Engineer: A lone phenylalanine is the only aromatic residue at this site, a surface of strands and loops on the Ubiquitin 3 binding protein But2 C-terminal domain-containing protein from leotiomyceta.

The target sequence is: MKQLLELSVMLAMTGATVSAAAIPAQKITLTRTNRNCDGSLASTTELNEPFGFANLVKPASGKVVAAVVLQGATPGATYKVRLVQAPKPSPCYDNIPSDTFITDGSGNGNINFQEPVDPSATAVFVALNNLANPNDDYFTTNPKNFPLSPRA

The starting design, a 90-residue minibinder, is: SLEAVKAYEQAIREIRVFNKEFAEAHIAKMERLIRRTERRLGKGSPSALKAIAKIREDTKNFIKNYNKSMQFILDDMNEELEAMKKEAAQ

Predicted structure:
């Protein structure tokens, strides 16, 4: 198990040619955080409690693929989901492609995205906002956990 | 390149393993929620049976949607992989 994980890390490091390299699947926790367009923390109501994750993959084809899973959030709520390729000039909110899903009775839901890689991006994070309460009911992944440039 | 093809194949395998492990973990979490619901509302009570039936239906739909979404992603990645293999063979 550890030997296979170490080999996977070594393969990712040897494939660290900048824009064409595949980034293997990374599971990145969703927390009650809200972030600025550059990915820096803007606000939080609970920094460390997990509410699901994003499984982020960068295929060699120059796109970012995400499977976003929300768990234990507000039941029956519509969440707006964005795949944010940071940094972006502020304001960025209305210029990022988005989609929505409705959580079930346990506050769970999931959705997928794929986007072409933005050549100016250095990291990727996912942002979710409850459309009924966007300033207080939000989640993000930490962009430090999915950098697009290993040389940074 | 051949190295890029290998890395892409490995990423696909890792996603498939993760999907199975995630589905198993989510079901286990919902089974724990069912047991808590029984304790709270009384095992066999009409309110407990109704709540548990809803949790089971929601769990089934959640896993079904997750698998459908991930199959869409996997199909797209496999199509790209085949194109990469053709280029590497030239």
């Amino acid at each position: 198990m550890k030997q296979l994980l170490e080999l996977s890390v070594m393969l990712a490091m040897t494939g660290a040619t900048v824009s064409a390299a595949a980034i293997p699947a990374q599971k990145i926790t969703l927390t009650r955080t809200n972030r600025n367009c550059d990915g820096s923390l803007a606000s939080t109501t609970e920094l460390n409690e997990p509410f699901g994750f994003a499984n982020l993959v960068k295929p060699a084809s120059g796109k970012v693929v995400a499977a976003v899973v929300l768990q234990g959030a507000t039941p029956g709520a519509t969440y707006k989901v964005r795949l944010v390729q940071a940094p972006k000039p502020s304001p960025c909110y209305d210029n990022i492609p988005s989609d929505t899903f409705i959580t079930d009775g346990s506050g769970n839901g999931n959705i997928n995205f794929q986007e072409p890689v933005d050549p100016s991006a250095t990291a990727v994070f996912v942002a979710l906002n409850n459309l009924a309460n966007p300033n207080d009911d939000y989640f993000t992944t930490n962009p430090k956990n999915f950098p697009l440039s290993p040389r940074a | 390149s051949l190295e890029a093809v290998k890395a892409y194949e490995q990423a696909i395998r890792e996603i498939r393993v993760f999907n199975k492990e995630f589905a198993e973990a989510h079901i286990a979490k919902m089974e724990r929620l069912i047991r808590r619901t029984e304790r709270r509302l009384g095992k066999g009570s009409p309110s407990a049976l109704k709540a548990i039936a809803k949790i089971r239906e929601d769990t089934k739909n959640f896993i079904k949607n997750y698998n459908k979404s991930m199959q869409f992603i996997l199909d797209d990645m496999n199509e790209e992989l085949e194109a990469m293999k053709k280029e590497a063979a030239q």

How do they meet?

Analyst: Binder helix 1 lays F18 and F22 against that phenylalanine, the target's F53. Helix 2 runs along the strands, from the target's D104 past N110 and N112 to V65 and K63. All structures and binding changes here come from a computer model's assessment of each variant's interface, not from measurement.

Engineer: Is this binder improved by Y66F, in helix 2?

Analyst: It appears not; predicted binding is about the same. Either ring rests on the target's V69, and the hydrogen bond to its N110 survives because it uses the binder's backbone. The hydroxyl seems dispensable. The starting design remains the running best.

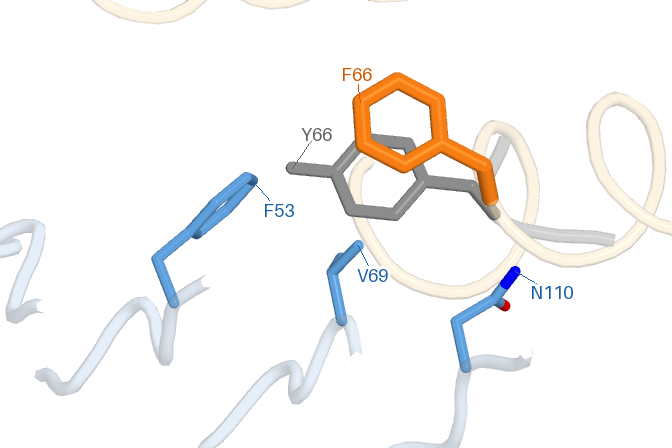
Y66F beside target F53, V69 and N110, with the old side chain gray, the new one orange and target residues blue. In every panel, a dashed line is a polar contact in that particular model; the text counts only contacts that most of the models share.

Engineer: Would ordering S69N give me a better binder than I have now?

Analyst: Yes, a far better one is predicted. On helix 2, serine hydrogen-bonds to the target's N112. Asparagine keeps that bond, adds one to the target's N110 and lies against I111, so the gain probably comes from engaging more of that strand. Binder M77 also picks up the target's P24. S69N is carried forward.

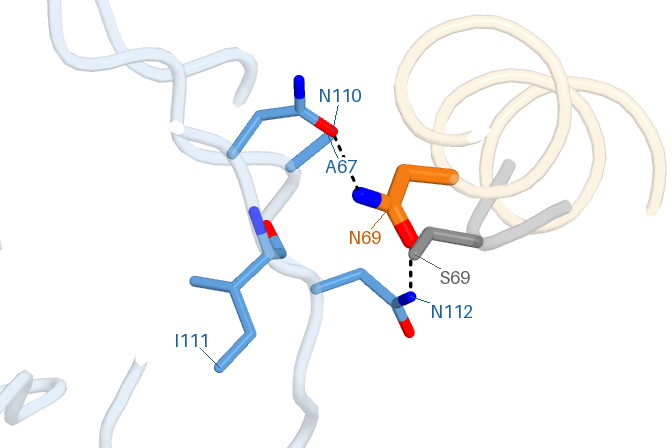
S69N with target A67, N110, I111 and N112.

Engineer: Tell me what M30L, in helix 1, does to affinity for the target.

Analyst: It lowers predicted affinity sharply. Methionine only grazes the target's S106 and N108, and leucine has no lasting contact. Elsewhere, binder F22, I73 and M77 lose some packing while F18 and M70 gain some. These shifts don't readily explain so large a drop. M30 stays.

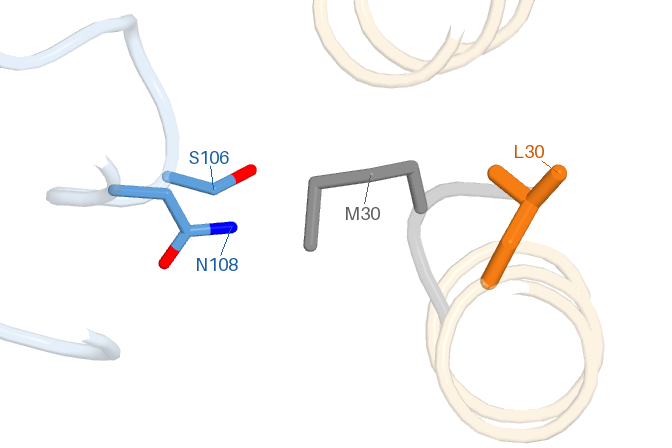
M30L with target S106 and N108.

Engineer: Is the running best improved by I73F, in helix 2?

Analyst: It appears not; the prediction hardly moves. Isoleucine sits on a nonpolar patch formed by the target's V57, V65 and A67. Phenylalanine covers it too and extends to the target's A25, N55 and L56, without evident benefit. I73 is kept.

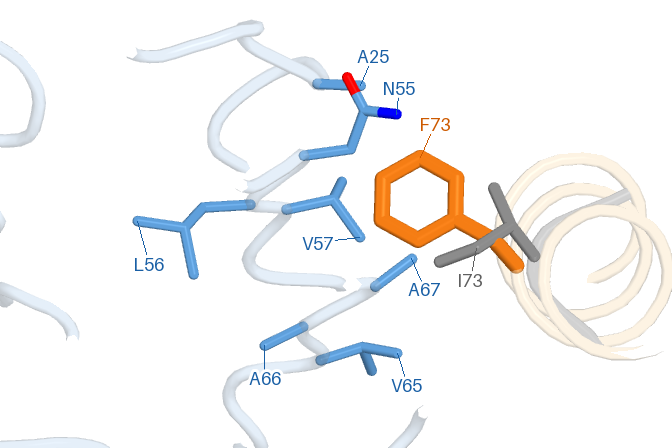
I73F with target A25, N55, L56, V57, V65, A66 and A67.

Engineer: Would ordering F22H give me a better binder?

Analyst: No, a worse one is expected. From helix 1, phenylalanine presses on the target's F53, V69 and Q71. Histidine keeps F53 and hydrogen-bonds to Q71, but lets go of V69. The polar bond probably fails to repay the lost hydrophobic packing, so F22 stays.

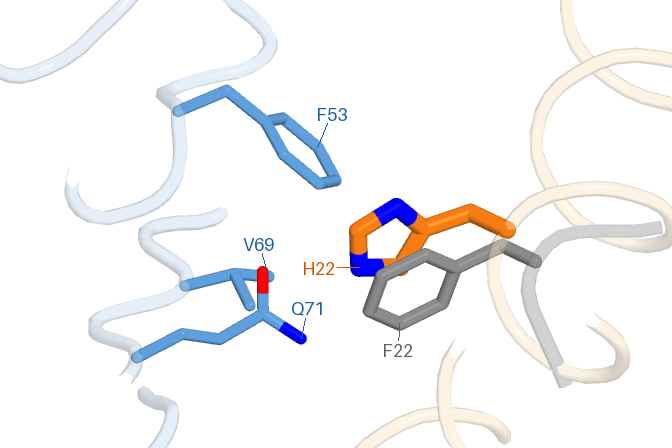
F22H with target F53, V69 and Q71.

Engineer: What does the next step, D58T in helix 2, do to affinity?

Analyst: It lowers computed affinity greatly. Aspartate lies close to the target's D104, so removing its charge might look helpful. But it also hydrogen-bonds to the backbone of the target's G105, and threonine loses that bond while still touching D104. The bond may matter more than the repulsion. D58 is retained.

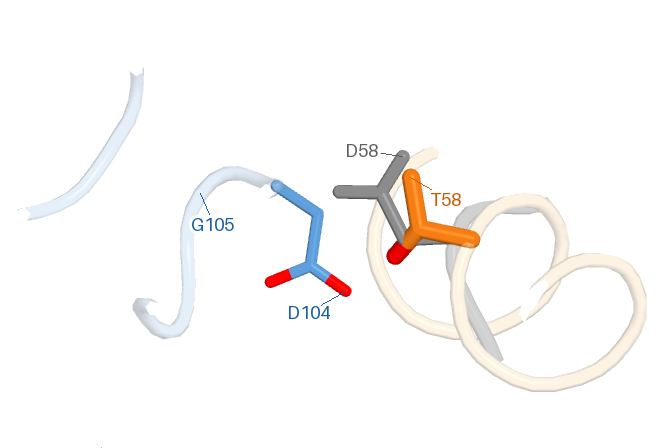
D58T with target D104 and G105.

Engineer: Is the binder improved by D76A, farther along helix 2?

Analyst: It appears so; predicted binding improves. Aspartate forms a salt bridge with the target's K63, whereas alanine settles against its V65. Binder N65 also loses its hydrogen bonds to the target's N110. A small nonpolar group may suit the valine's surroundings better than a charge, which is costly to strip of water. D76A joins S69N in the running best.

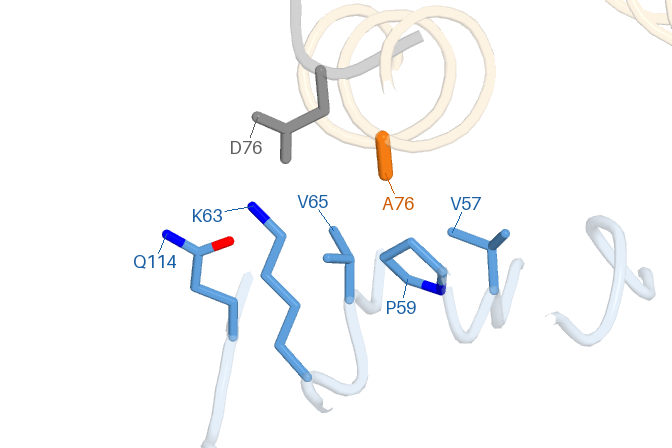
D76A with target V57, P59, K63, V65 and Q114.

Engineer: Would ordering I73W give me a better binder than that?

Analyst: No, the model gives an equivalent one. Isoleucine now touches the target's N55, V57, V65, A66 and A67. Tryptophan keeps them and adds L56, which suggests the smaller side chain already covers what is useful. The running best is unchanged.

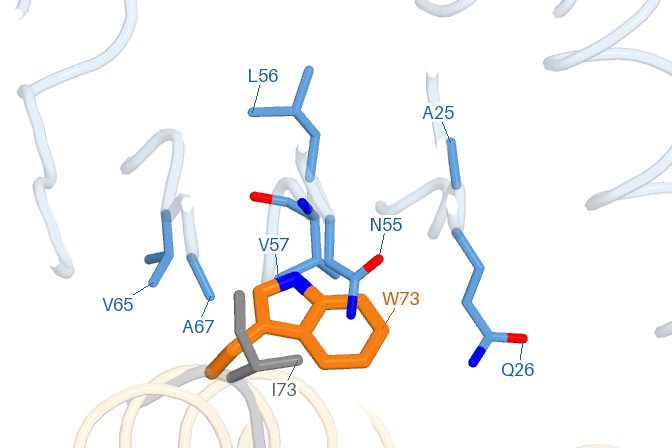
I73W with target A25, Q26, N55, L56, V57, V65 and A67.

Engineer: Tell me what I73F does to affinity now that the binder carries D76A.

Analyst: It leaves predicted affinity about where it is. The ring gains the target's L56 but gives up its V65 and A66. This patch seems to accept hydrophobic side chains of several sizes without rewarding bulk, and I73 stays.

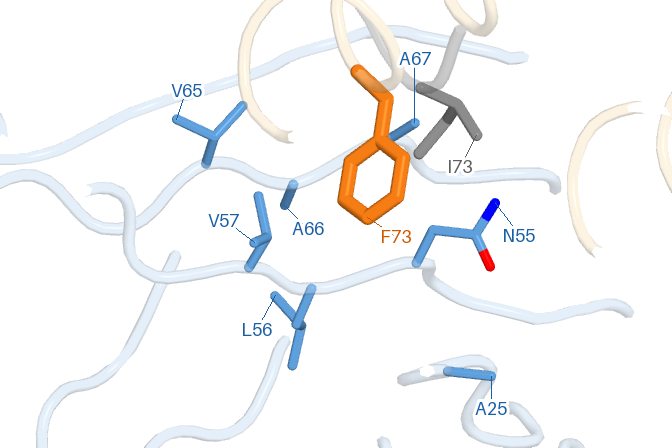
I73F in the D76A background, with target A25, N55, L56, V57, V65, A66 and A67.

Engineer: Is the binder improved by I15Q, in helix 1?

Analyst: It appears so; modelled binding is stronger. Isoleucine merely brushes the target's A25, while glutamine hydrogen-bonds to its K27 and N55. Binder H26 also gains a bond to the target's Q71. A longer side chain with an amide tip plausibly uses polar partners that isoleucine cannot. I15Q enters the running best.

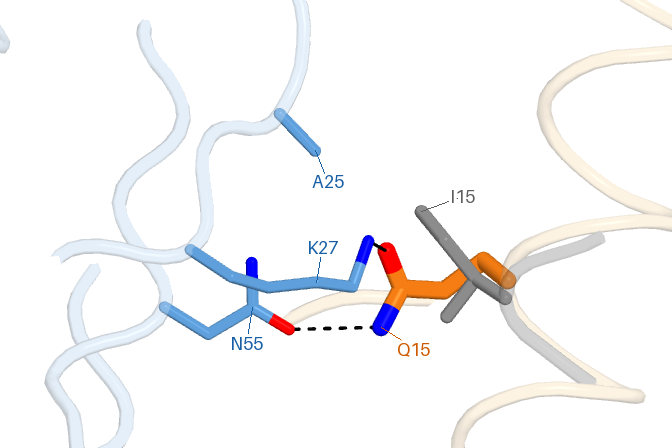
I15Q with target A25, K27 and N55.

Engineer: Would ordering N69T give me a better binder?

Analyst: No, an equivalent one is predicted. Threonine loses the hydrogen bonds to the target's N112 and the N110 backbone, but still bonds to N110, rests on I111 and N112, and adds A67. Both asparagine and threonine reach N110 and I111, which the starting serine does not, so those may be the contacts that count. Binder N69 stays.

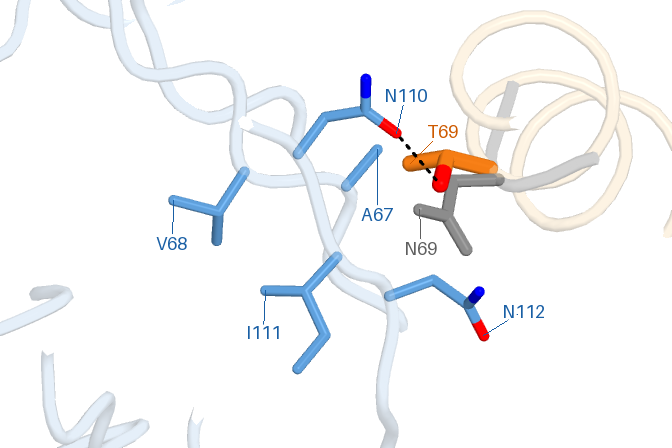
N69T with target A67, V68, N110, I111 and N112.

Engineer: Tell me what the substitution H26Q, in helix 1, does to affinity.

Analyst: It leaves expected affinity essentially unchanged. Histidine hydrogen-bonds to the target's Q71 and leans on its N108. Glutamine keeps only the bond, so the N108 contact seems to add little. The running best keeps H26.

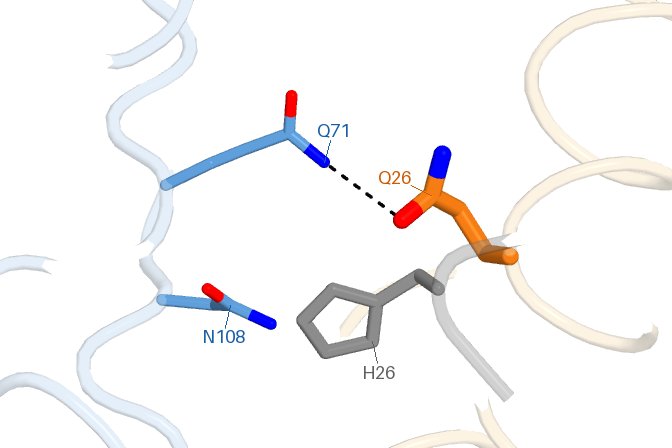
H26Q with target Q71 and N108.

Engineer: Is the binder improved by F72S, in helix 2?

Analyst: It appears not; predicted binding holds level. Phenylalanine lies against the target's N112, while serine only skims that residue and the target's V65 and A66. Losing a whole ring so cheaply suggests a peripheral position. The substitution is not carried forward.

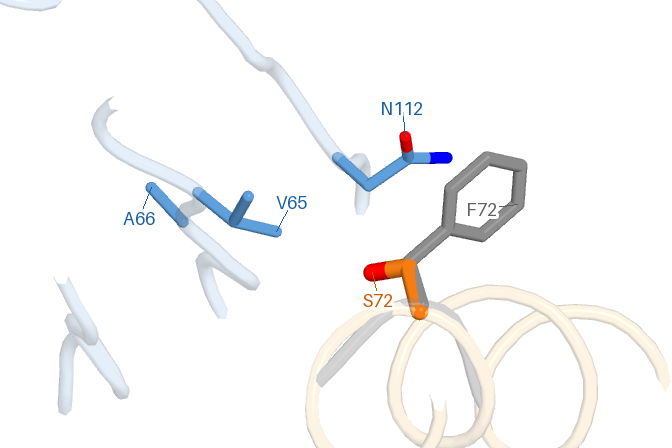
F72S with target V65, A66 and N112.

Engineer: Would ordering H26N give me a better binder?

Analyst: No, it is computed to be equivalent. Like glutamine, asparagine keeps the hydrogen bond to the target's Q71 and drops the contact with its N108. Polar side chains of different lengths apparently serve here, and H26 remains.

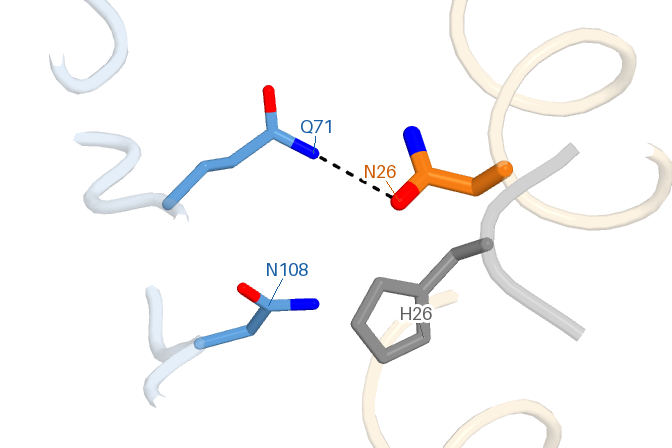
H26N with target Q71 and N108.

Engineer: What does the next step, F62K in helix 2, do to affinity?

Analyst: It lowers predicted affinity by a wide margin. Phenylalanine lies across the target's N108, G109 and N110, with a hydrogen bond from its own backbone to N110. Lysine trades all that for contact and a salt bridge with the target's D104, and binder H26 loses its contacts too. Glycine leaves a strand's backbone open for a flat ring to cover, and a charge pair probably cannot replace that fit. F62 stays.

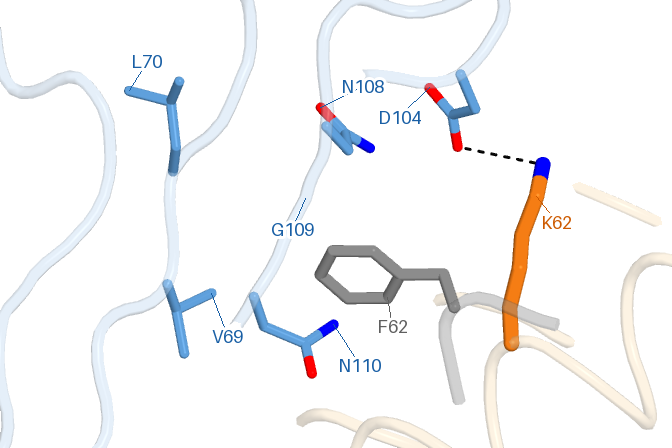
F62K with target V69, L70, D104, N108, G109 and N110.

Engineer: Is the binder improved by F18D, in helix 1?

Analyst: It appears not; the predicted result is much the same. Phenylalanine contacts the target's K27 and F53. Aspartate instead forms a salt bridge with K27, while binder Q15 loses its bond to that lysine. The gains and losses may cancel, and F18 is kept.

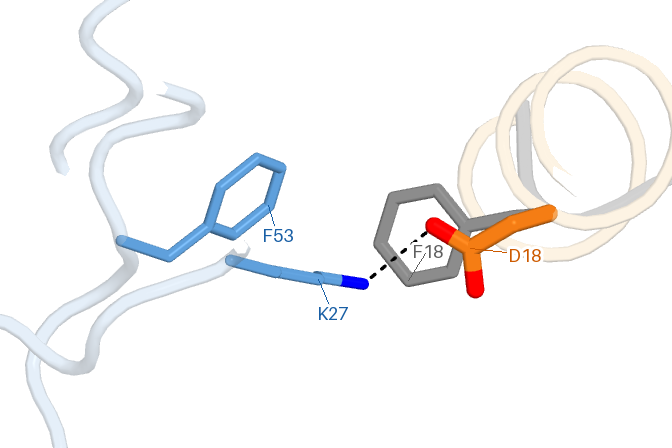
F18D with target K27 and F53.

Engineer: Would ordering V17A give me a better binder?

Analyst: No, an equivalent one is expected. Neither valine nor alanine at this helix 1 position makes sustained contact with the target, so trimming it probably leaves the interface alone. The running best stands.

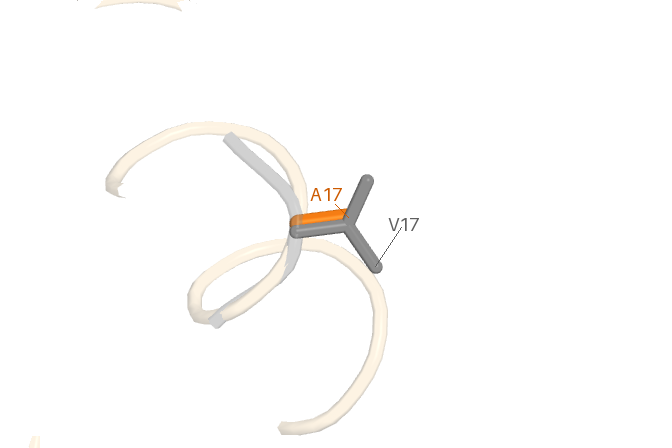
V17A, with no target residue near enough to be drawn.

Engineer: Which design comes out best overall?

Analyst: The one carrying I15Q, S69N and D76A. It is predicted to bind far better than the start, and its interface is modelled with confidence.

Its sequence is: SLEAVKAYEQAIREQRVFNKEFAEAHIAKMERLIRRTERRLGKGSPSALKAIAKIREDTKNFIKNYNKNMQFILDAMNEELEAMKKEAAQ

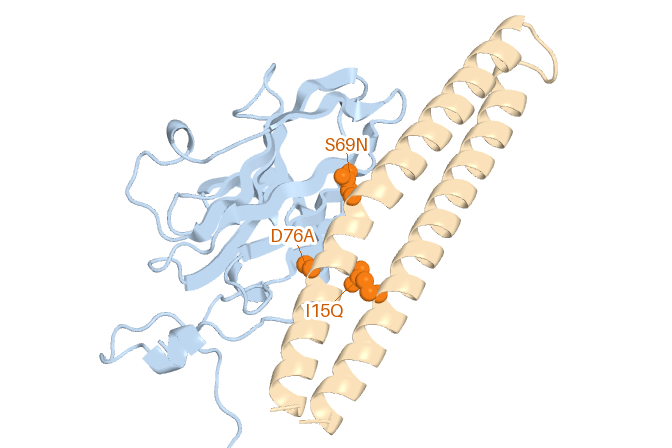
The whole final complex, with the target pale blue, the binder pale orange and the side chains changed by I15Q, S69N and D76A as orange spheres.

Engineer: So what does this target want from a binder?

Analyst: The predictions favor close coverage of the target strand from N108 to N112. That means phenylalanine at binder position 62, over the target's G109, and asparagine or threonine at 69, reaching its N110 and I111. Also on helix 2, they favor aspartate at 58 for the target's G105 backbone, a hydrophobic residue at 73, where isoleucine is enough, and alanine at 76 beside the target's V65.

On helix 1, they favor glutamine at 15 for the target's K27 and N55, phenylalanine at 22 against its F53 and V69, and methionine at 30, for reasons the contacts leave unclear. Histidine, glutamine or asparagine at 26 can each meet the target's Q71, and binder positions 17, 18, 66 and 72 tolerate the one substitution tried at each.

They argue against F62K, D58T and M30L above all, and against F22H as well. Extra bulk at binder position 73 brings no predicted gain, and neither does a salt bridge from 18, 62 or 76, so weigh any new contact against the packing or hydrogen bonds it would displace.